Shaping an antibody against a Deinococcus DUF4279 protein

A tryptophan at the end of a helix marks this site on the target, a DUF4279 domain-containing protein from Deinococcus. The site also takes in a second helix and loops bearing aspartates and arginines.

Target sequence: MTEEAPENGTEPRLRVYLSIRGDFDPLAFSVTVGLSGDWTMRRGEHNPARGVPRCDAWAIEVAERHSYDVEAMVEELLMRLTGHEDRIAATVRAWDLDASLIIVAYWNIEESSSPALGLSTEQMACLARLGAVLDVDLYARCSDCK

Starting antibody Fv: VH: EVQLQESGPSLVKPSQTLSLTCSVTGDSVTNQMRSWIRKFPGNKLEYMGYIKSDGDTKYHPSLKSRISITRDTSKNQYYLQLNSVTTEDTATYYCASSNSFVWGAGTTVTVSS VL: DIVLTQSPATLSVTPGDSVSLSCRASQSVYKNLHWYQQKSHESPRLLIKYSTTRASGIPSRFSGSGSGTDFTLSINSVETEDFGMYFCQQSFPRLSTFGGGTKLEIK

Predicted starting complex, target first:
């Protein structure tokens, strides 16, 4: 009688975000697609938290959480894009930008399994419609290792 | 503070090549898309073309057989080269950073024999 | 090529009048439409970016509106320093174009 039993505070820590990167004004992107980014970067501008960025960026990010369920987090992100997808795709093409769906996972190999990384066919079709590549960063660690 | 400054000849003879330099201070020339814009007598503005951070260029279709935009990262400069000029190329030339709306002061070039 | 048509070509007014300048794009530029003022022998001065956003240091008597193809620059209570040329520029697609300009002159 268990669907997914978390081990002792150890489910993977997941970040999922859509990143638009290149040579552009992120404010222009927001006004063109009708959706403000959760965060932006300007190439060459000093940022106390990030130093000097090497590209311009606009991003939408799902709240970071401990979970095995990447598919659910991707669904939450794509639902925020509803009604904006065609403008995003057109602007990415028109401005020659790079769009990526980025999944970052951290987990302890001694305490949990890796996250499930499957996407539905509908989610994959949406990424293709956006012109977005999938980028997955996996960071497995060991508490008792050096 | 980012500044752009044009330099080059004020007089060029027909059929010659117009060469202009934009010196960038307060920013790396590779940090933004850099462009050239000109203003003709009679106040018509023309966006001539740009060079992106990755070095790719795009040019106004009417100029693309004659124009070249290049850069030199070590000097923090970018350049306009316009071949085979005629009197119709007489204009004030501006360098600009379109993503941040920064313009140079402009340099007036007359094409005359 | 996206053609920007500005009207009127010349607008003669008395200081204190309120005016509207029009810019119409041949196809949608979304909100990628910018307004400049240019006085004789000067570089263009950015007034409004992205249709509605006033540039830093621009007086509140300047405002912009519109999206898609039809855009307006409004000047509330024209001041003597406001006379000169006004241009619109589109930046979608990125190979930009400019309007032909509106001359604002004293009546």
């Amino acid at each position: 009688m268990t669907e997914e039993a978390p081990e002792n505070g150890t489910e993977p820590r997941l970040r999922v975000y859509l990143s638009i990167r290149g040579d552009f004004d992120p404010l222009a992107f927001s006004v063109t697609v009708g959706l403000s980014g959760d965060w932006t970067m300007r190439r060459g501008e000093h940022n106390p938290a990030r130093g000097v960025p090497r590209c311009d960026a606009w991003a939408i990010e799902v709240a970071e959480r401990h979970s095995y369920d990447v598919e659910a987090m991707v669904e939450e992100l794509l639902m925020r894009l509803t009604g904006h997808e065609d403008r995003i795709a057109a602007t990415v093409r028109a401005w020659d930008l790079d769009a990526s769906l980025i999944i970052v996972a951290y987990w302890n190999i001694e305490e949990s399994s890796s996250p499930a990384l499957g996407l539905s066919t509908e989610q994959m079709a949406c990424l293709a419609r956006l012109g977005a590549v999938l980028d997955v960063d996996l960071y497995a660690r060991c508490s008792d290792c050096k | 503070e980012v500044q752009l400054q044009e330099s080059g000849p004020s007089l060029v003879k027909p059929s010659q090549t117009l060469s202009l330099t934009c010196s960038v201070t307060g920013d790396s020339v590779t940090n933004q898309m850099r462009s050239w814009i000109r203003k003709f007598p009679g106040n018509k503005l023309e966006y001539m073309g740009y060079i992106k951070s990755d070095g790719d260029t795009k040019y106004h279709p009417s100029l693309k057989s004659r124009i070249s935009i290049t850069r030199d990262t070590s000097k923090n400069q970018y350049y306009l080269q316009l071949n085979s000029v005629t009197t119709e190329d007489t204009a004030t030339y501006y360098c600009a950073s379109s993503n941040s709306f920064v313009w140079g002061a402009g340099t007036t070039v007359t094409v005359s024999s | 090529d996206i053609v920007l048509t500005q009207s009127p070509a010349t607008l003669s007014v008395t200081p204190g009048d309120s005016v509207s300048l029009s810019c119409r794009a041949s196809q949608s530029v979304y909100k990628n439409l910018h307004w400049y003022q240019q006085k004789s022998h000067e570089s263009p001065r950015l007034l409004i970016k992205y249709s509605t956003t006033r540039a830093s240091g621009i007086p509140s008597r300047f405002s912009g509106s519109g999206s898609g193809t039809d855009f307006t620059l409004s000047i509330n209570s024209v001041e003597t320093e406001d006379f000169g040329m006004y241009f619109c520029q589109q930046s979608f697609p990125r190979l930009s174009t400019f309007g032909g300009g509106t001359k604002l002159e004293i009546k």

Every structure here, and every verdict on whether binding rises, falls or holds, is computed rather than measured. Numbering is sequential along each chain. Antibody residues carry VH or VL, and all others belong to the target. At the start, VL covers the helices around Val31 and Trp95, while VH meets the loops around Asp23 and Arg43.

1. What is your call on VH Asn99 to Ser: keep, cut or indifferent? Indifferent; predicted binding is flat. In CDR-H3, the asparagine hydrogen-bonds to Asp23 and rests against Phe24, whereas serine only brushes Asp25 and Arg42. The original contacts seem to add little. The starting design remains the current lead.

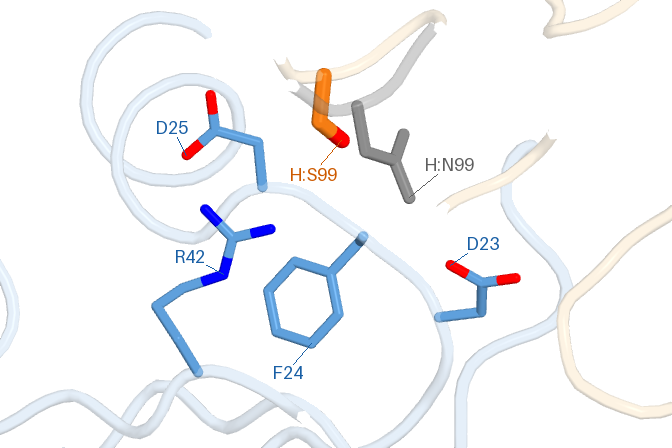
VH Asn99 (gray) to Ser (orange), with target Asp23, Phe24, Asp25 and Arg42 in blue. Here and below, any dashes link polar atoms that lie close in one sampled model; the discussion ignores those that don't recur across predictions.

2. Is binding diminished by VH Asn31 to Ser with VL Asn32 to His? Yes, the predicted loss is large. Beforehand, VH Asn31 skims Arg43 and Gly44, and VL Asn32 hydrogen-bonds to Thr32. The mutant cannot be placed reliably on the target, so losing that bond is only a possible cause.

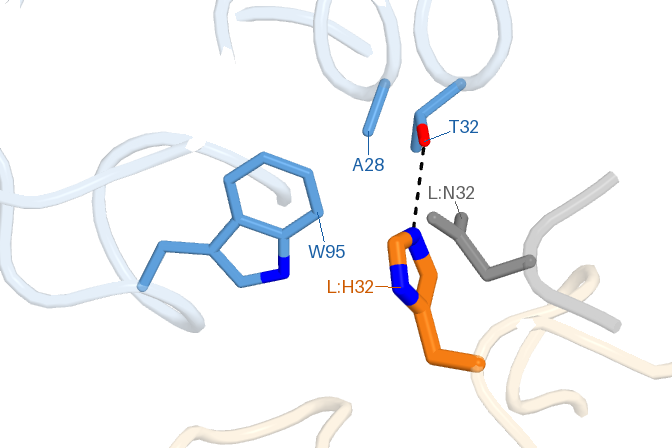
VL Asn32 to His, with target Ala28, Thr32 and Trp95.

3. Does VL Tyr30 to Phe gain or lose affinity? Neither; modelled affinity is conserved, and tyrosine stays. Either ring in CDR-L1 lies against Thr32 and Arg87, suggesting that the hydroxyl is dispensable. An added contact between VL Phe92 and Ala90 brings no evident benefit.

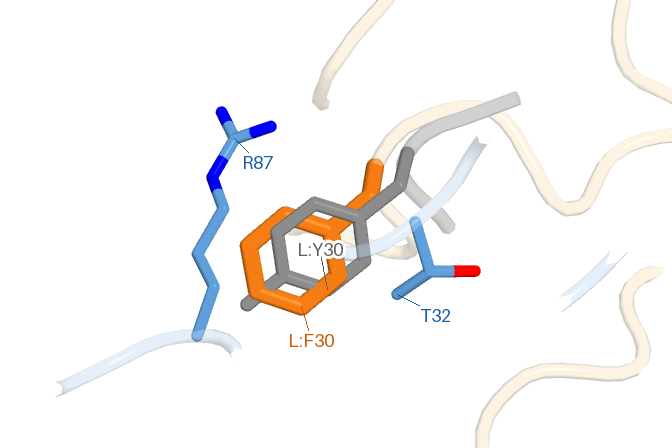
VL Tyr30 to Phe, with target Thr32 and Arg87.

4. Would you keep VH Thr30 to Lys with VL Arg94 to Gln? Cut them; predicted binding is far worse. VH Thr30 only grazes Arg43, but VL Arg94 in CDR-L3 hydrogen-bonds to the backbones of Asp23 and Trp95 and leans on that tryptophan. Losing this bridge is a plausible cause, though the substitutions are not separated and the mutant's placement is uncertain.

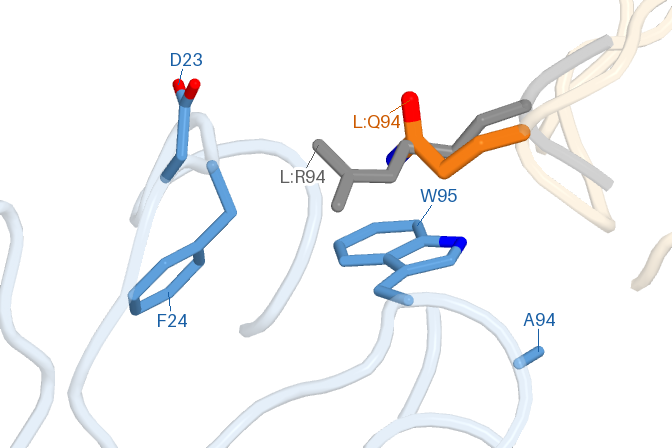
VL Arg94 to Gln, with target Asp23, Phe24, Ala94 and Trp95.

5. Does VL Asn32 to Leu diminish binding? Yes, computed binding is weaker. Leucine trades the hydrogen bond to Thr32 for nonpolar contact with Ala28 and Trp95, and VL Phe92 gains a backbone hydrogen bond to Trp95. A polar partner for Thr32 appears to be worth more than these additions.

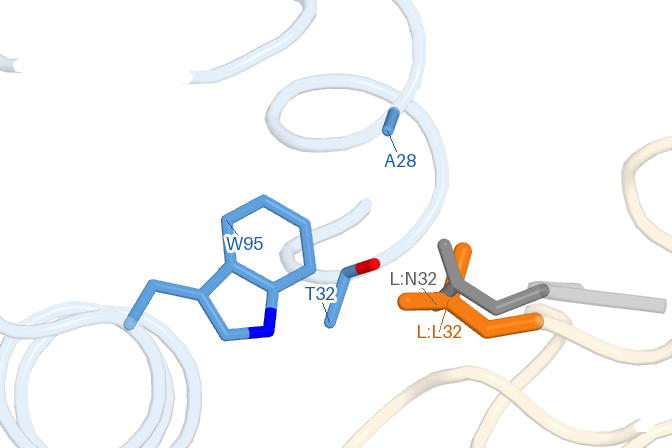
VL Asn32 to Leu, with target Ala28, Thr32 and Trp95.

6. Is affinity gained or lost with VH Asn99 to Phe and VL Lys31 to Met? It is predicted to rise, and this mutant becomes the current lead. The phenylalanine gives up a hydrogen bond but spreads across Asp23, Phe24 and Asp25, while methionine meets Val31 as lysine does. VH Lys52 also gains contact with Asp23, and VL Phe92 a backbone hydrogen bond to Trp95. Broader loop coverage or an uncharged neighbour for Val31 could each help.

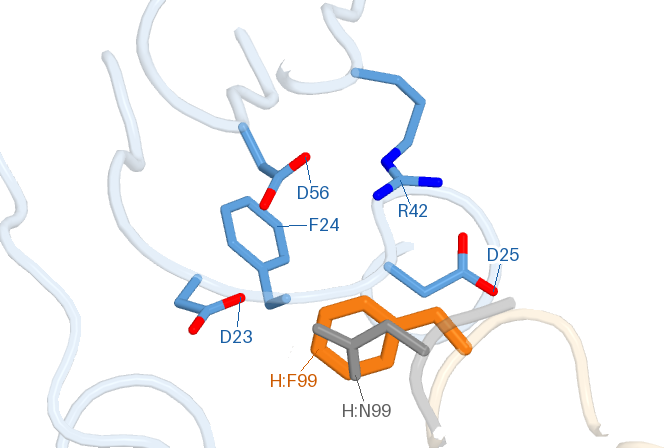
VH Asn99 to Phe, with target Asp23, Phe24 and Asp25.

7. Keep, cut or indifferent for VH Asn31 to Tyr? Indifferent; expected binding is about level, so asparagine stays. In CDR-H1, tyrosine turns glancing contact with Arg43 and Gly44 into closer packing and adds a backbone hydrogen bond to Arg42. The contacts do not explain why nothing is gained.

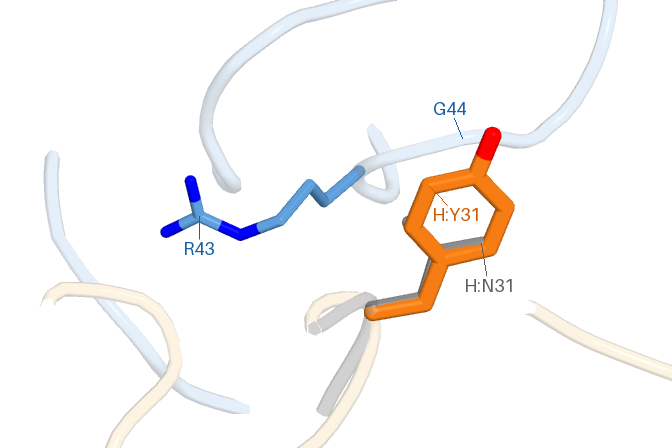
VH Asn31 to Tyr, with target Arg43 and Gly44.

8. Is binding diminished in the VL Thr53 to Lys mutant? No; it is predicted to be enhanced, and lysine joins the current lead. Threonine at this CDR-L2 position makes no consistent contact, whereas lysine reaches Leu27. Since leucine is nonpolar, the benefit probably comes from lysine's long hydrocarbon stem.

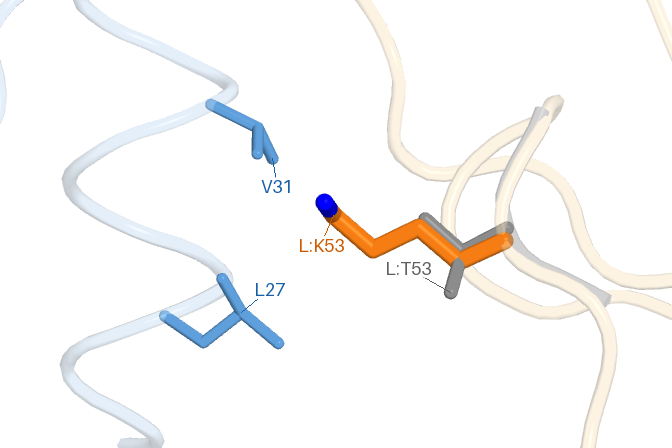
VL Thr53 to Lys, with target Leu27 and Val31.

9. Does VL Tyr30 to Gly with VL Ser91 to Thr gain or lose affinity? It loses predicted affinity. Glycine has no side chain to replace the ring against Thr32 and Arg87, while either residue at VL 91 merely grazes Trp95. The missing ring is the likelier cause.

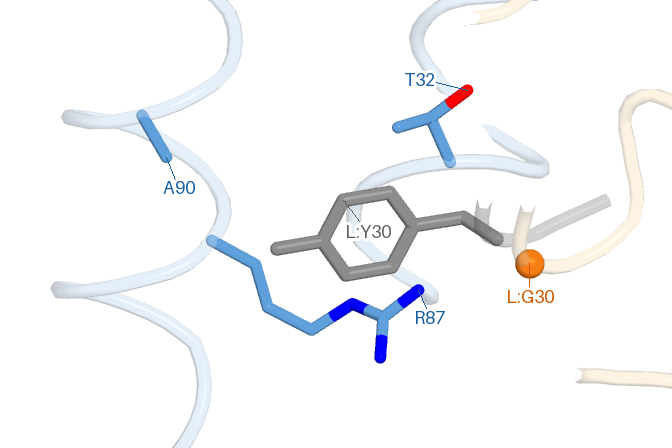
VL Tyr30 to Gly, with target Thr32, Arg87 and Ala90.

10. What is your call on VH Phe99 to Gln with VL Met31 to Trp? Cut; modelled binding worsens sharply. Glutamine hydrogen-bonds to Asp23 and still meets Phe24, but no longer covers Asp25. Tryptophan retains contact with Val31, yet VL Tyr50 and VL Lys53 both lose Leu27. The lost VH ring, crowding by the tryptophan, or both may be responsible.

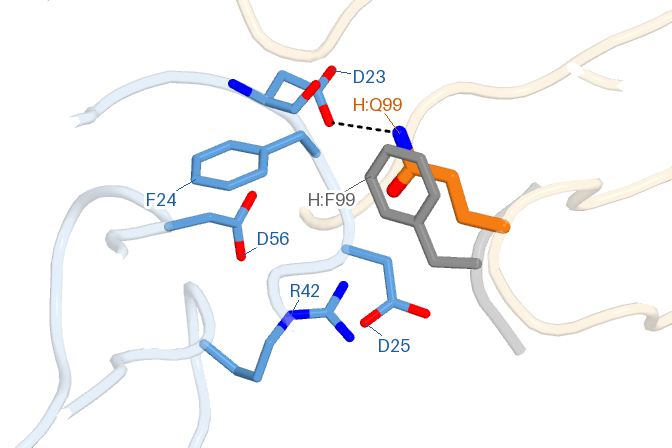
VH Phe99 to Gln, with target Asp23, Phe24 and Asp25.

11. Is binding diminished by VL Tyr50 to Leu with VL Pro93 to Ile? No; computed binding improves, and both enter the current lead. Leucine drops tyrosine's hydrogen bond to Asp25 but preserves contact with Leu27, Ala28 and Val31, a patch that may suit an aliphatic side chain. Isoleucine loses proline's faint contact with Ala94 and Trp95, so any effect it has is probably indirect. The contacts do not settle which substitution helps.

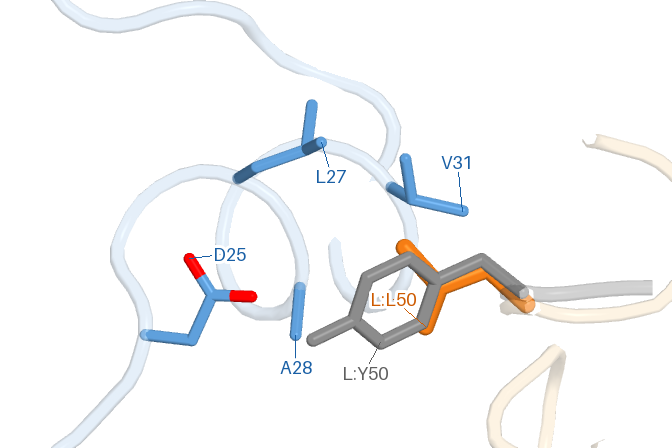
VL Tyr50 to Leu, with target Asp25, Leu27, Ala28 and Val31.

12. Does affinity rise or fall with VH Phe99 to Asn and VL Phe92 to Leu? It falls steeply in the prediction. Asparagine recovers its hydrogen bond to Asp23 but lets go of Asp25. In CDR-L3, leucine keeps the backbone bond to Trp95 while losing the ring's packing against Thr32, Thr91, Ala94 and Trp95. Both lost rings may contribute, and a regained salt bridge from VH Lys52 to Asp96 does not compensate.

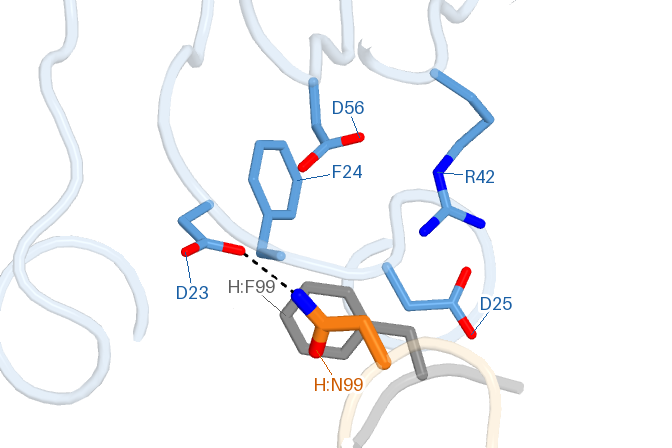
VH Phe99 to Asn, with target Asp23, Phe24 and Asp25.

13. Keep, cut or indifferent for VH Asn31 to Ile with VL Leu50 to Met? Indifferent; predicted binding hardly moves, and neither is adopted. Isoleucine sits more firmly against Arg43 and Gly44, methionine holds Ala28 and Val31 but loses Leu27, and VL Phe92 picks up Ala90. These shifts may cancel, or each may be unimportant.

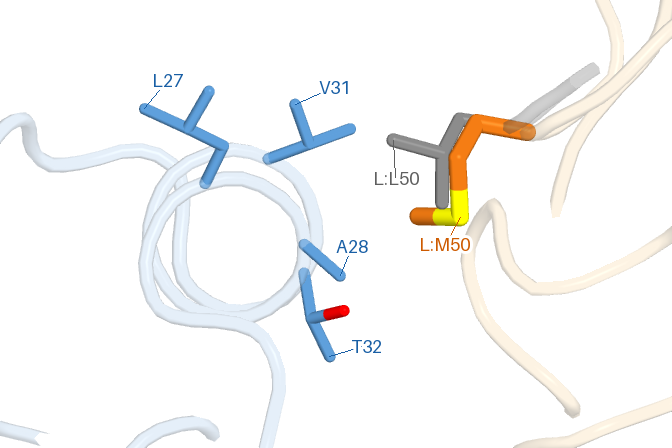
VL Leu50 to Met, with target Leu27, Ala28 and Val31.

14. Does VL Tyr30 to Leu with VL Phe92 to Ile diminish binding? Yes, binding is expected to weaken. Leucine retains Arg87 but not Thr32, and isoleucine keeps only the backbone bond to Trp95. The smaller side chains apparently cover the helices less well, and the salt bridge from VH Lys52 to Asp96 returns without making up the difference.

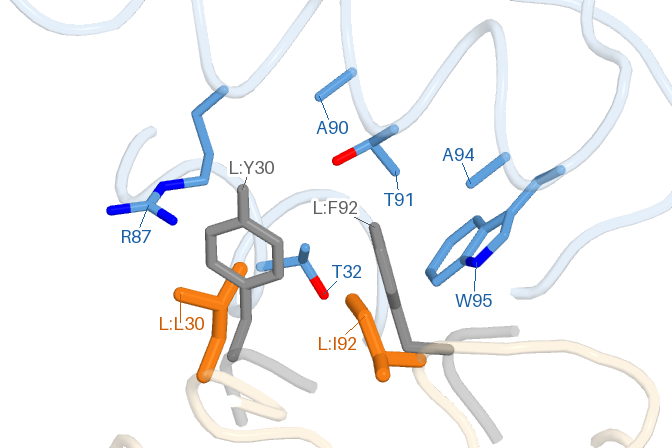
VL Tyr30 to Leu and VL Phe92 to Ile, with target Thr32, Arg87, Thr91 and Trp95.

15. Does VH Lys52 to Arg with VL Asn32 to Leu gain or lose affinity? It loses modelled affinity. In CDR-H2, arginine exchanges lysine's contact with Asp23 for a salt bridge to Asp96. Leucine again meets Ala28 and Trp95 at the expense of the Thr32 hydrogen bond. Its cost alone in mutant 5 makes it the main suspect, leaving arginine's own effect unknown.

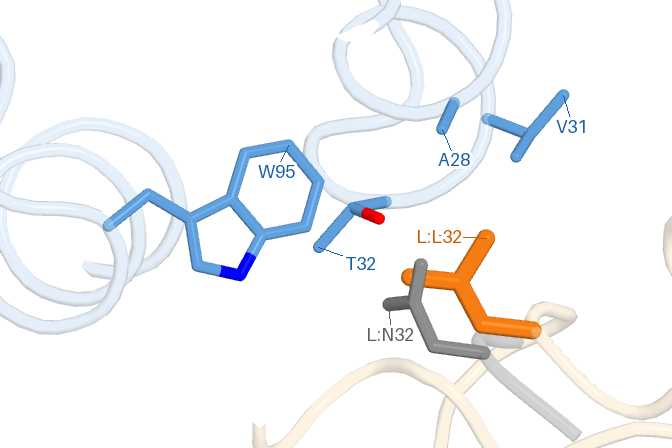
VL Asn32 to Leu, with target Ala28, Val31, Thr32 and Trp95.

16. Would you keep VH Phe99 to Trp with VL Tyr30 to Arg? Cut them; predicted binding is much poorer. The original rings cover Asp23 through Asp25, and Thr32 and Arg87, respectively. Tryptophan might be too bulky and arginine might repel Arg87, but the mutant yields no trustworthy complex in which to check either idea.

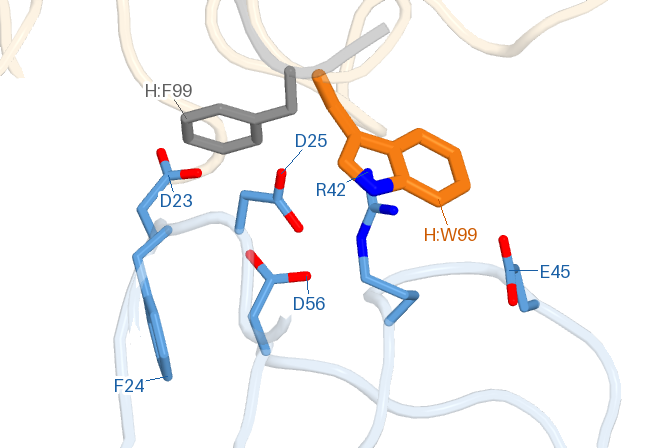
VH Phe99 to Trp, overlaid on the earlier design's pose, with target Asp23, Phe24 and Asp25.

The best design is mutant 11, predicted to bind far better than the start. It carries VH Asn99 to Phe, VL Lys31 to Met, VL Tyr50 to Leu, VL Thr53 to Lys and VL Pro93 to Ile.

Final sequence: VH: EVQLQESGPSLVKPSQTLSLTCSVTGDSVTNQMRSWIRKFPGNKLEYMGYIKSDGDTKYHPSLKSRISITRDTSKNQYYLQLNSVTTEDTATYYCASSFSFVWGAGTTVTVSS VL: DIVLTQSPATLSVTPGDSVSLSCRASQSVYMNLHWYQQKSHESPRLLIKLSTKRASGIPSRFSGSGSGTDFTLSINSVETEDFGMYFCQQSFIRLSTFGGGTKLEIK

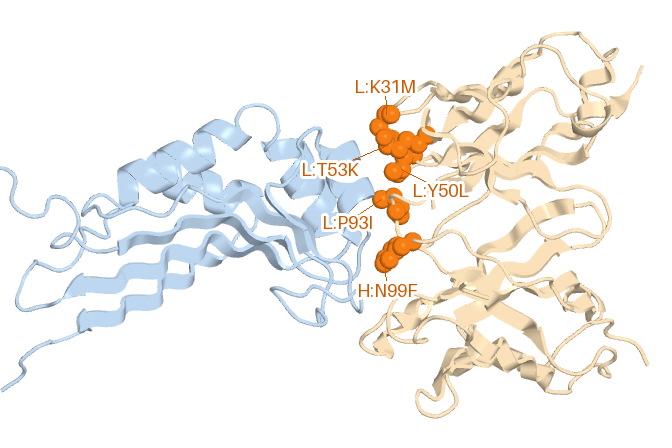
The final complex, with the target pale blue, the antibody pale orange and the substituted side chains as orange spheres.

Against this target, the predictions favor broad nonpolar contact supported by a few hydrogen bonds. They favor phenylalanine at VH 99 over the Asp23 loop, phenylalanine at VL 92 beside Trp95, and tyrosine or phenylalanine at VL 30, although much of that evidence comes from paired substitutions. The patch of Leu27, Ala28 and Val31 appears to suit methionine at VL 31, leucine at VL 50 and the reach of lysine at VL 53.

The favored polar contacts are VL Asn32 to Thr32 and, probably, VL Arg94 to the backbones of Asp23 and Trp95. VH Ser53 also hydrogen-bonds to Asp23 and Arg43, but its importance is untested. Extra contact at VH 31 brings no evident gain, and a salt bridge to Asp96 does not rescue losses elsewhere. The predictions argue against stripping the rings from VL 30, VL 92 or VH 99, against leucine at VL 32 and, more tentatively, against tryptophan at VH 99 or VL 31 and a positive charge facing Arg87.